Researcher: How does a nanobody grip a surface where aromatic and aliphatic side chains lie among acidic groups and polar backbone? That is the problem at this site on Jden_1581, a UPF0225 protein from Actinomycetes.

The target: MTTPANRHLACPCGSSAPYIACCAPFHGHRATPLTPEQLMRSRYSAYTVGDIDYVRDTWHPDTRPDDLTLDDSLVWTRLRILDAPPVTGDTGYVTFRAHWRDGNARGSMTEQSRFVKVDGQWLYELGEVTQRVTT

The starting nanobody: QVQLQESGGGLVQAGGSLRLSCAASGTTISTYAMGWYRQAPGKQREWVAGIDNFGETKYADFVKGRFTISRDNAKNTVFLQMNSLKPEDTAVYYCNRFPSLHHALRSPWGKGTQVTVSS

The two are predicted to dock like this:
């Protein structure tokens, strides 16, 4: 597990709060996301800080890849939540755009992610990527 | 485990053509955007071309119409047709998935396929 170099810097998820007061409690298991959007932001932050255990643990086991290894050459640089409608029952959706860099390549992707609540815990289930942009 | 195997490289004279193939196993690539990349000795890996799951293609500026990316989802394979090759195209060519956050999983880079263009 990779720990962020400066926990007091702005959280990678774009909330404007410091990491230590935003996503770090979720990564440290001191709090649990209460909404699909909160889970989405915490998972994005986990990708940026390299917390593969958090990514694995918040993925629905029926859809989680067997071999989960983060790509060290890929840097996620920005997250925008585009839509996070109110939850209906145990299912919720979040539409987001995430920006990335890979060497001299840059781009973004937009996805509508489905989250499901299982035994009181929100988990990422699956998503539909609706747009990809490259520069 | 996901594996990508590039093939089709070789030695060719300037102005010649090669067709590269990228066979995927351990996953079905039809739902992913795919890309071709290249790396010359001492240089960083650079993006060459991309194709999304709807078939839309994009190319790096240096391609200038010489390369065509395509996919055959039934064969779980991506191709790069390279025409009018130049010595500066000499590199190891790789394929990989295009970035997607939740699936920013490592598709392990393959060994690549060497393309050498002689002058």
């Amino acid at each position: 597990m990779t720990t962020p170099a400066n926990r007091h810097l702005a959280c990678p998820c774009g909330s404007s709060a410091p990491y230590i007061a935003c996503c770090a409690p979720f990564h440290g298991h001191r709090a649990t996301p209460l909404t699909p959007e909160q889970l989405m932001r915490s998972r994005y932050s986990a990708y940026t800080v390299g917390d593969i255990d958090y990514v694995r643990d918040t993925w629905h086991p029926d859809t989680r890849p067997d071999d989960l290894t983060l790509d060290d050459s890929l840097v996620w640089t920005r997250l925008r939540i585009l839509d996070a409608p109110p939850v209906t029952g145990d299912t919720g959706y979040v539409t987001f755009r995430a920006h990335w860099r890979d060497g001299n390549a840059r781009g973004s992707m937009t996805e509508q992610s489905r989250f499901v609540k299982v035994d009181g815990q929100w988990l990422y289930e699956l998503g539909e990527v609706t747009q990809r942009v490259t520069t | 485990q996901v594996q990508l195997q590039e093939s089709g490289g070789g030695l060719v004279q300037a102005g010649g053509s090669l067709r590269l193939s990228c066979a995927a196993s351990g996953t079905t690539i039809s739902t992913y955007a795919m890309g071709w990349y290249r790396q010359a000795p001492g240089k960083q890996r650079e993006w060459v071309a991309g194709i999304d799951n709807f078939g839309e293609t994009k190319y790096a500026d240096f391609v200038k119409g010489r390369f065509t990316i395509s996919r055959d989802n039934a064969k779980n394979t991506v191709f790069l047709q390279m025409n009018s090759l130049k010595p500066e195209d000499t590199a190891v060519y790789y394929c990989n998935r295009f970035p997607s956050l939740h699936h920013a999983l490592r598709s392990p880079w393959g060994k690549g396929t060497q393309v050498t263009v002689s002058s």

Modeller: Every structure and binding effect here is a computational judgment from a model of the interface, and none is measured. Numbering runs sequentially along each chain, with no antibody scheme. At the start, CDR3 makes most of the contacts, mainly with the target's hydrophobic side chains.

Researcher: What does L105->G do in CDR3?

Modeller: Predicted affinity holds level, so the start remains the working design. The leucine lies against the target's P65 and L68, whereas glycine only grazes D71 and L74. The binder's H102 also changes hydrogen-bond partners. The leucine's packing seems dispensable.

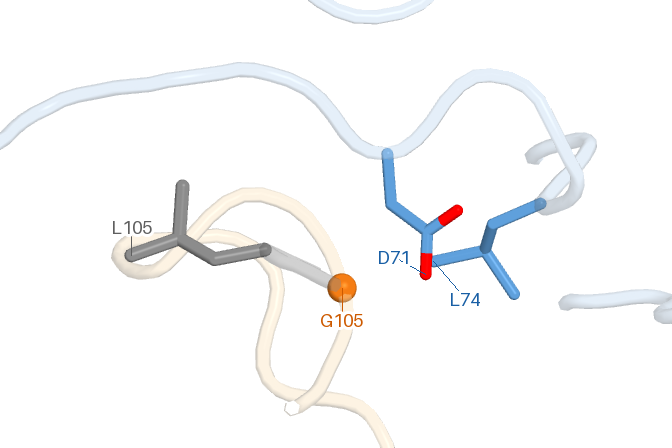
L105->G near target D71 and L74, with the old binder laid onto the new pose, the old side chain gray, the new one orange and target residues blue. Only one of the repeated predictions is pictured each time, with dashes for its possible hydrogen bonds; the text counts only contacts that most of the models share.

Researcher: And L101->Y, in the same loop?

Modeller: It comes out behind in the prediction. Leucine sits in an aromatic pocket formed by the target's Y44, Y47, W76 and F96. With tyrosine the model finds no reliable pose, so a poor fit for the rigid, hydroxyl-bearing ring is only an inference.

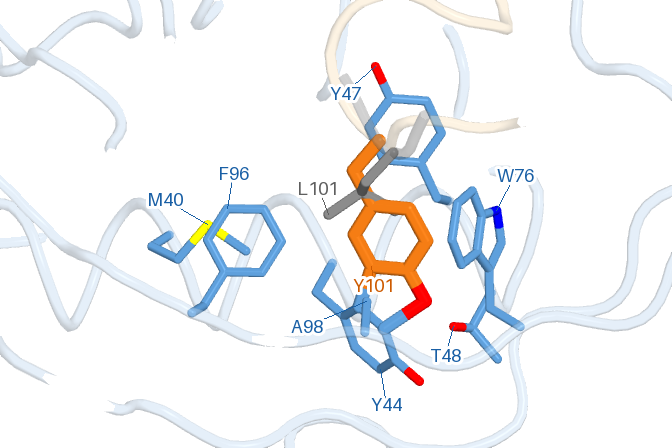
L101->Y, with target residues including Y44, Y47, W76 and F96.

Researcher: What about L101->G?

Modeller: Predicted affinity falls, and the binder's placement is uncertain. Glycine has no side chain to offer those target rings, and presumably leaves the pocket empty.

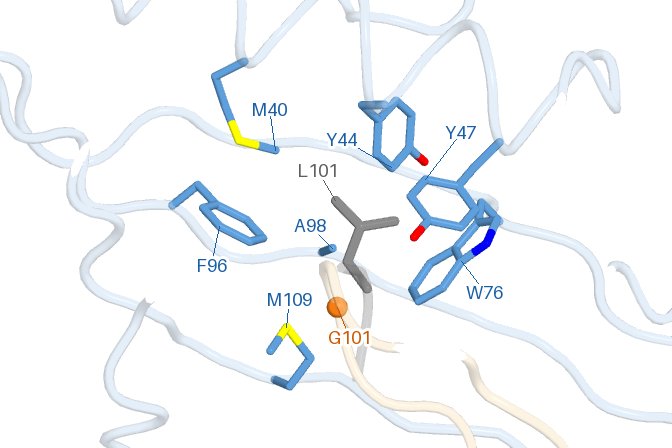
L101->G, with target residues including Y47, W76, F96 and M109.

Researcher: Suppose the candidate is Y32->F/L101->M, spanning CDR1 and CDR3.

Modeller: The prediction is about even, and neither swap is kept. Methionine retains leucine's aromatic neighbours, reaches the target's M109 and makes a backbone hydrogen bond to its Y47. Binder position 32 goes from brushing the target's R132 to resting against it. A flexible hydrophobic chain appears acceptable in the pocket.

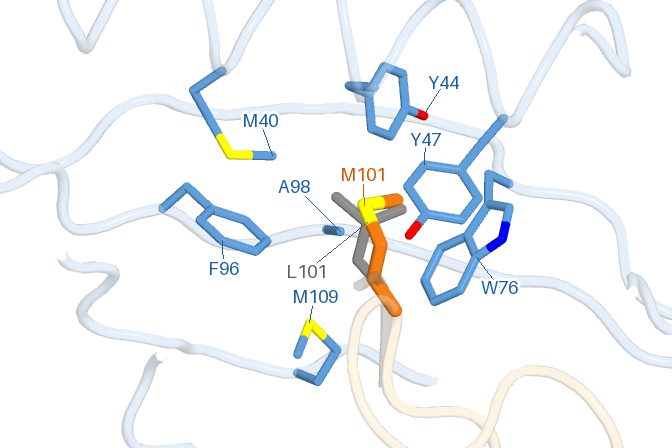
L101->M, with target residues including Y44, Y47, W76, F96 and M109.

Researcher: How does R106->W fare, further along CDR3?

Modeller: It comes out ahead in the prediction and becomes the working design. Arginine touches the target's T69 and D71, with a backbone hydrogen bond to T69. Tryptophan lies against D71 and D102 instead, and the pose shifts. The binder's A33 now hydrogen-bonds through backbone to target Q131, its D52 forms a salt bridge with R132, and its F54 meets T130. The gain may owe as much to this reseating as to the broad ring itself.

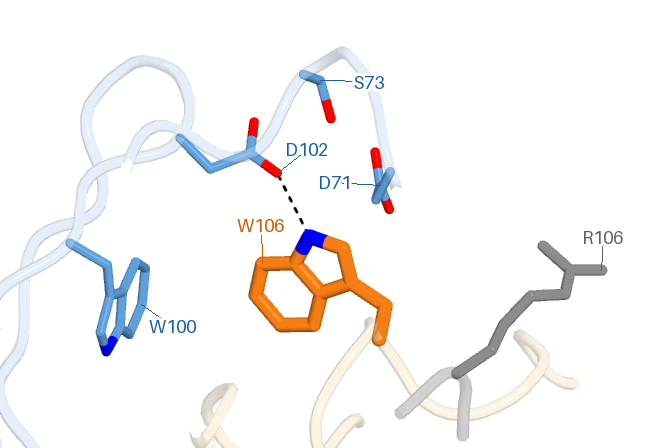
R106->W beside target D71, S73, W100 and D102, with the old binder laid onto the new pose.

Researcher: With that in place, what does A104->G do in CDR3?

Modeller: Predicted affinity rises, and the swap is carried forward. Alanine has no stable target contact in this pose, and glycine merely skims the target's L74. The binder's H102 and H103 settle against target W59, although the D52 salt bridge is lost. Removing the methyl group may let the loop bend more comfortably.

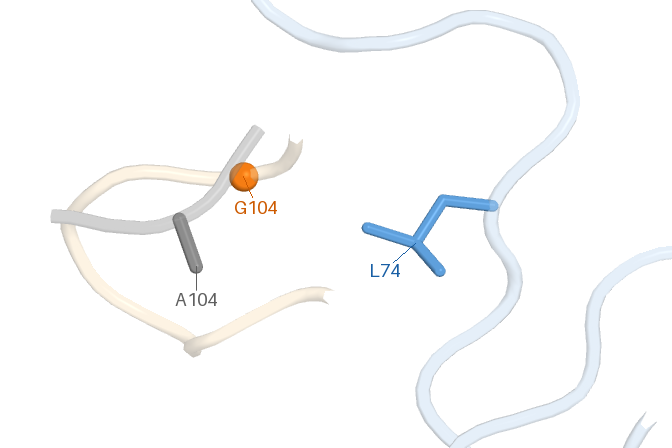
A104->G near target L74.

Researcher: What happens with H102->A/L105->G, both in CDR3?

Modeller: This candidate comes out ahead in the prediction, and both swaps join the working design. Histidine hydrogen-bonds to the target's R43 and, through backbone, Y47, and leans on W59 and Y124. Alanine keeps only glancing contacts, while position 105 is marginal before and after. Meanwhile the binder's D52 gains contact with target R132 and V133, including a hydrogen bond to the V133 backbone. A slimmer loop may seat the nanobody better. L105->G alone was neutral earlier, but in another background, so neither swap can take the credit.

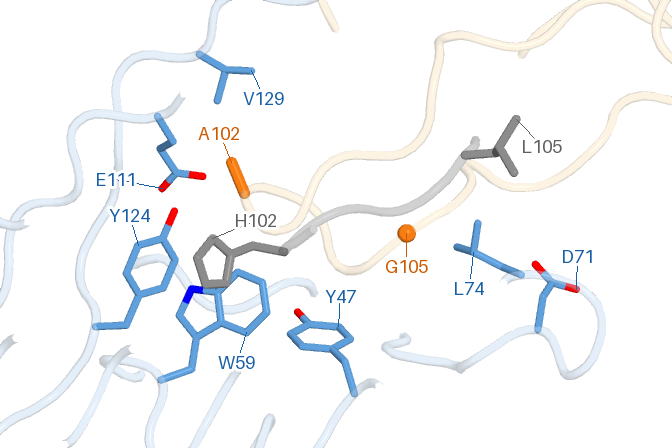
H102->A/L105->G, with target residues including W59, L74, E111 and Y124.

Researcher: How about the neighbouring CDR3 swaps P99->Y/S100->Y?

Modeller: Predicted affinity falls steeply. Proline nestles against the target's L74, W76 and W100, with a backbone hydrogen bond to Q131, and serine touches M109. The double tyrosine yields no trustworthy pose. Crowding or a changed loop shape could be responsible, and the swaps cannot be separated.

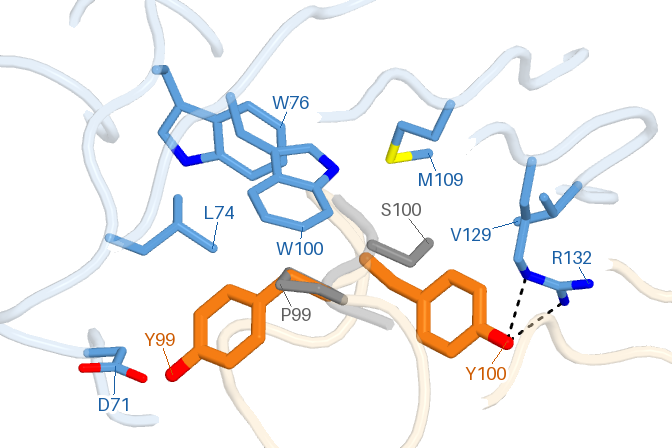
P99->Y/S100->Y, with target residues including L74, W76, W100 and M109.

Researcher: And H103->Q/W106->R in that loop?

Modeller: It comes out far behind in the prediction. Glutamine, like histidine, only brushes the target's W59 and P65. Arginine forms salt bridges with target D71 and D102 but gives up tryptophan's contact with target W100, and the binder's D52 loses its hold on R132 and V133. Exposed charge pairs may not repay the lost ring packing. That fits the earlier gain from tryptophan, though glutamine could contribute.

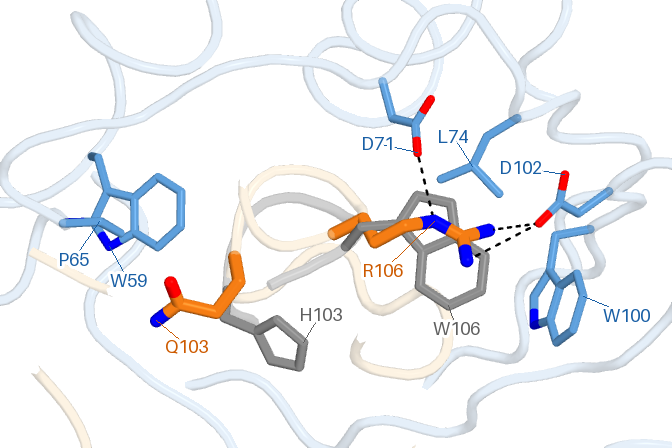
H103->Q/W106->R, with target W59, P65, D71, L74, W100 and D102.

Researcher: What does N53->T do in CDR2?

Modeller: Predicted affinity is essentially unchanged, so the working design stands. Asparagine skirts the target's T130 and Q131, whereas threonine hydrogen-bonds to the Q131 backbone. The binder's L101 loses its backbone bond to target Y47, which may offset that.

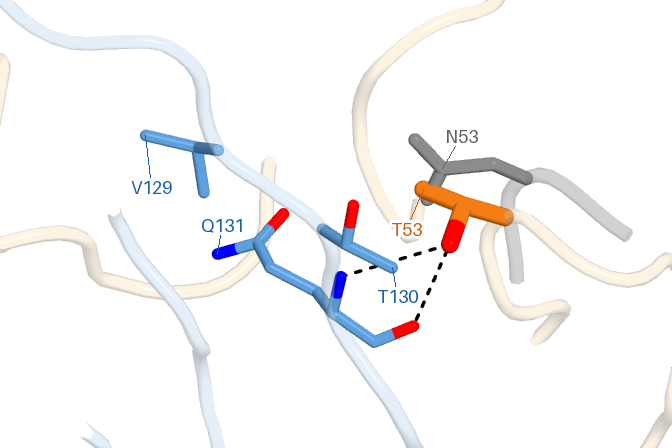
N53->T beside target V129, T130 and Q131.

Researcher: Back in CDR3, what about P99->G?

Modeller: Predicted affinity falls sharply, and no dependable pose emerges. Glycine lacks the ring that fits against the target's L74, W76 and W100, and it frees a backbone that proline restrains. Packing and stiffness probably both matter.

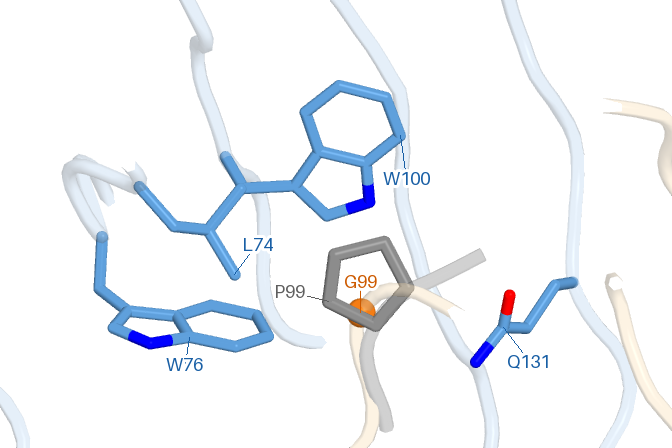
P99->G, with target L74, W76, W100 and Q131.

Researcher: How does K58->Y fare in CDR2?

Modeller: The candidate comes out behind in the prediction. Lysine lies along the target's V133 and T135, but tyrosine keeps only V133. The binder's D52 also loses R132 and V133, suggesting that the stiff ring suits this stretch less than a flexible chain does.

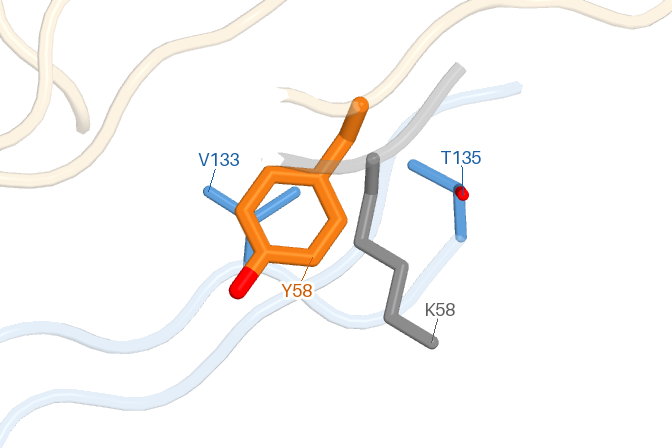
K58->Y beside target V133 and T135.

Researcher: And I51->M/F98->L, in CDR2 and CDR3?

Modeller: Predicted affinity falls. Position 51 stays on the fringe of the target's V133. Leucine retains phenylalanine's contacts with target W100 and V133 and the backbone bond to Q131. The binder's D52 contacts disappear again, but the swapped residues' own contacts explain little, and neither can be singled out.

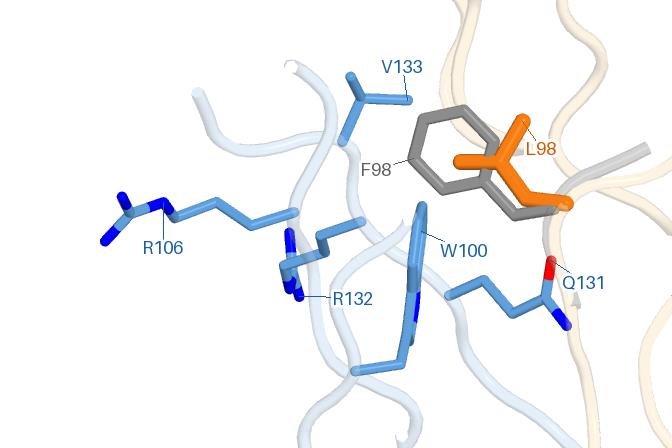
F98->L, with target residues including W100, Q131 and V133.

Researcher: What comes of Y32->N/N53->T, in CDR1 and CDR2?

Modeller: It comes out level in the prediction and is not adopted. Position 32 only grazes the target's Q131 with either residue. Threonine again bonds to the Q131 backbone, and the binder's Q1 gains a hydrogen bond to target D66. Such bonds may simply replace ones made with water.

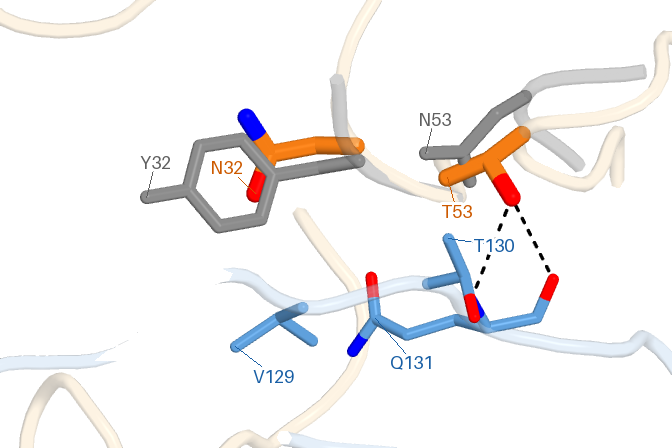
Y32->N/N53->T near target V129, T130 and Q131.

Researcher: What does L101->W do in CDR3?

Modeller: It lands far behind in the prediction. Tryptophan keeps leucine's neighbours, the target's Y47, W76, F96 and M109, and adds M40 and Y44, but lacks the backbone bond to Y47. Taken with the tyrosine, glycine and methionine results, this suggests a pocket that needs filling yet resists large, rigid rings.

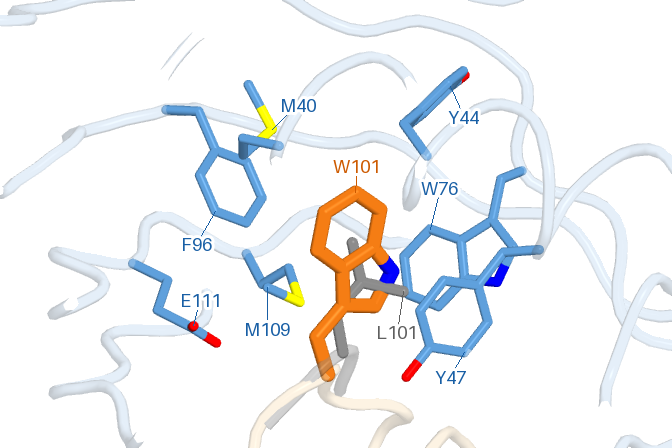
L101->W, with target residues including M40, Y44, Y47, W76 and F96.

Researcher: And G104->L, in the same loop?

Modeller: Predicted affinity falls a long way. Glycine passes lightly by the target's Y47, W59 and L68 through L70, whereas leucine presses against Y47, W59, P65 and L68. Those look like suitable hydrophobic partners, but glycine also beats alanine here, so the loop probably needs its flexibility or close approach.

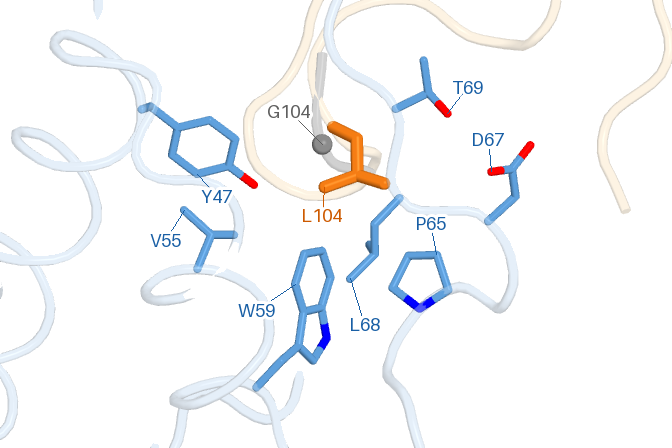
G104->L, with target residues including Y47, W59, P65 and L68.

Researcher: What about Y32->F alone, in CDR1?

Modeller: Predicted affinity hardly moves, and tyrosine stays. Either ring only skims the target's Q131, so the hydroxyl seems to contribute little.

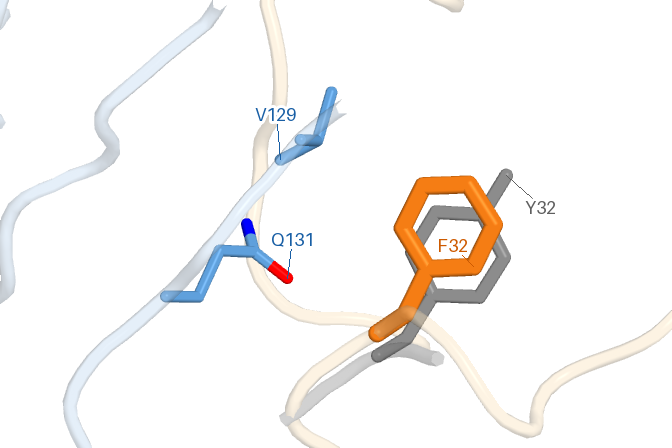
Y32->F near target V129 and Q131.

Researcher: How does G105->I fare in CDR3?

Modeller: It comes out behind in the prediction. Glycine just brushes the target's L74, while isoleucine engages Y47, L70 and L74. The binder's R45 and W106 gain polar contacts with target D71, but its D52 loses R132 and V133. Since leucine and glycine tied in the starting design, the cost may reflect isoleucine's branching near the backbone or the altered pose.

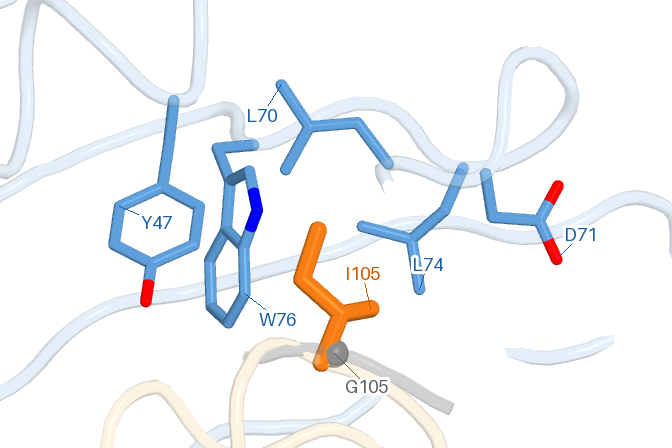
G105->I, with target Y47, L70, D71, L74 and W76.

Researcher: Which design is best overall?

Modeller: The one carrying H102->A/A104->G/L105->G/R106->W. It comes out far ahead of the start in the prediction, with a confidently modelled interface.

Its sequence: QVQLQESGGGLVQAGGSLRLSCAASGTTISTYAMGWYRQAPGKQREWVAGIDNFGETKYADFVKGRFTISRDNAKNTVFLQMNSLKPEDTAVYYCNRFPSLAHGGWSPWGKGTQVTVSS

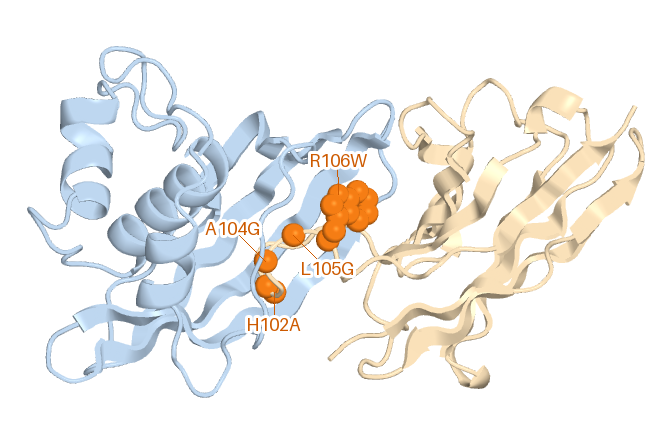
The final complex, with the target pale blue, the binder pale orange and side chains that differ from the start as orange spheres.

Researcher: So what does this target want from a binder?

Modeller: The predictions favor a few well-fitted CDR3 anchors. Binder position 101 suits a medium, nonaromatic hydrophobe, leucine or apparently methionine, among the target's Y47, W76, F96 and M109. Position 99 suits proline against target L74, W76 and W100. Position 106 suits tryptophan, which reaches target W100 and hydrogen-bonds to D102. Between these anchors the predictions favor small residues, most clearly glycine at 104, with alanine at 102 and glycine at 105 supported as a pair.

The binder's A33, D52, F54, K58 and F98 hold the target stretch from T130 to T135 through packing and backbone hydrogen bonds. Several candidates with lower predicted affinity lose the D52 contacts, so that aspartate's position looks worth protecting. Binder positions 32 and 53 tolerate the swaps tried.

The predictions argue against large rings or glycine at binder position 101, replacing proline 99, tyrosine at 58, a side chain at 104 and isoleucine at 105. Extra contacts or salt bridges are not enough, and the modelled interface does best when the anchors fit and the loop between them stays slim.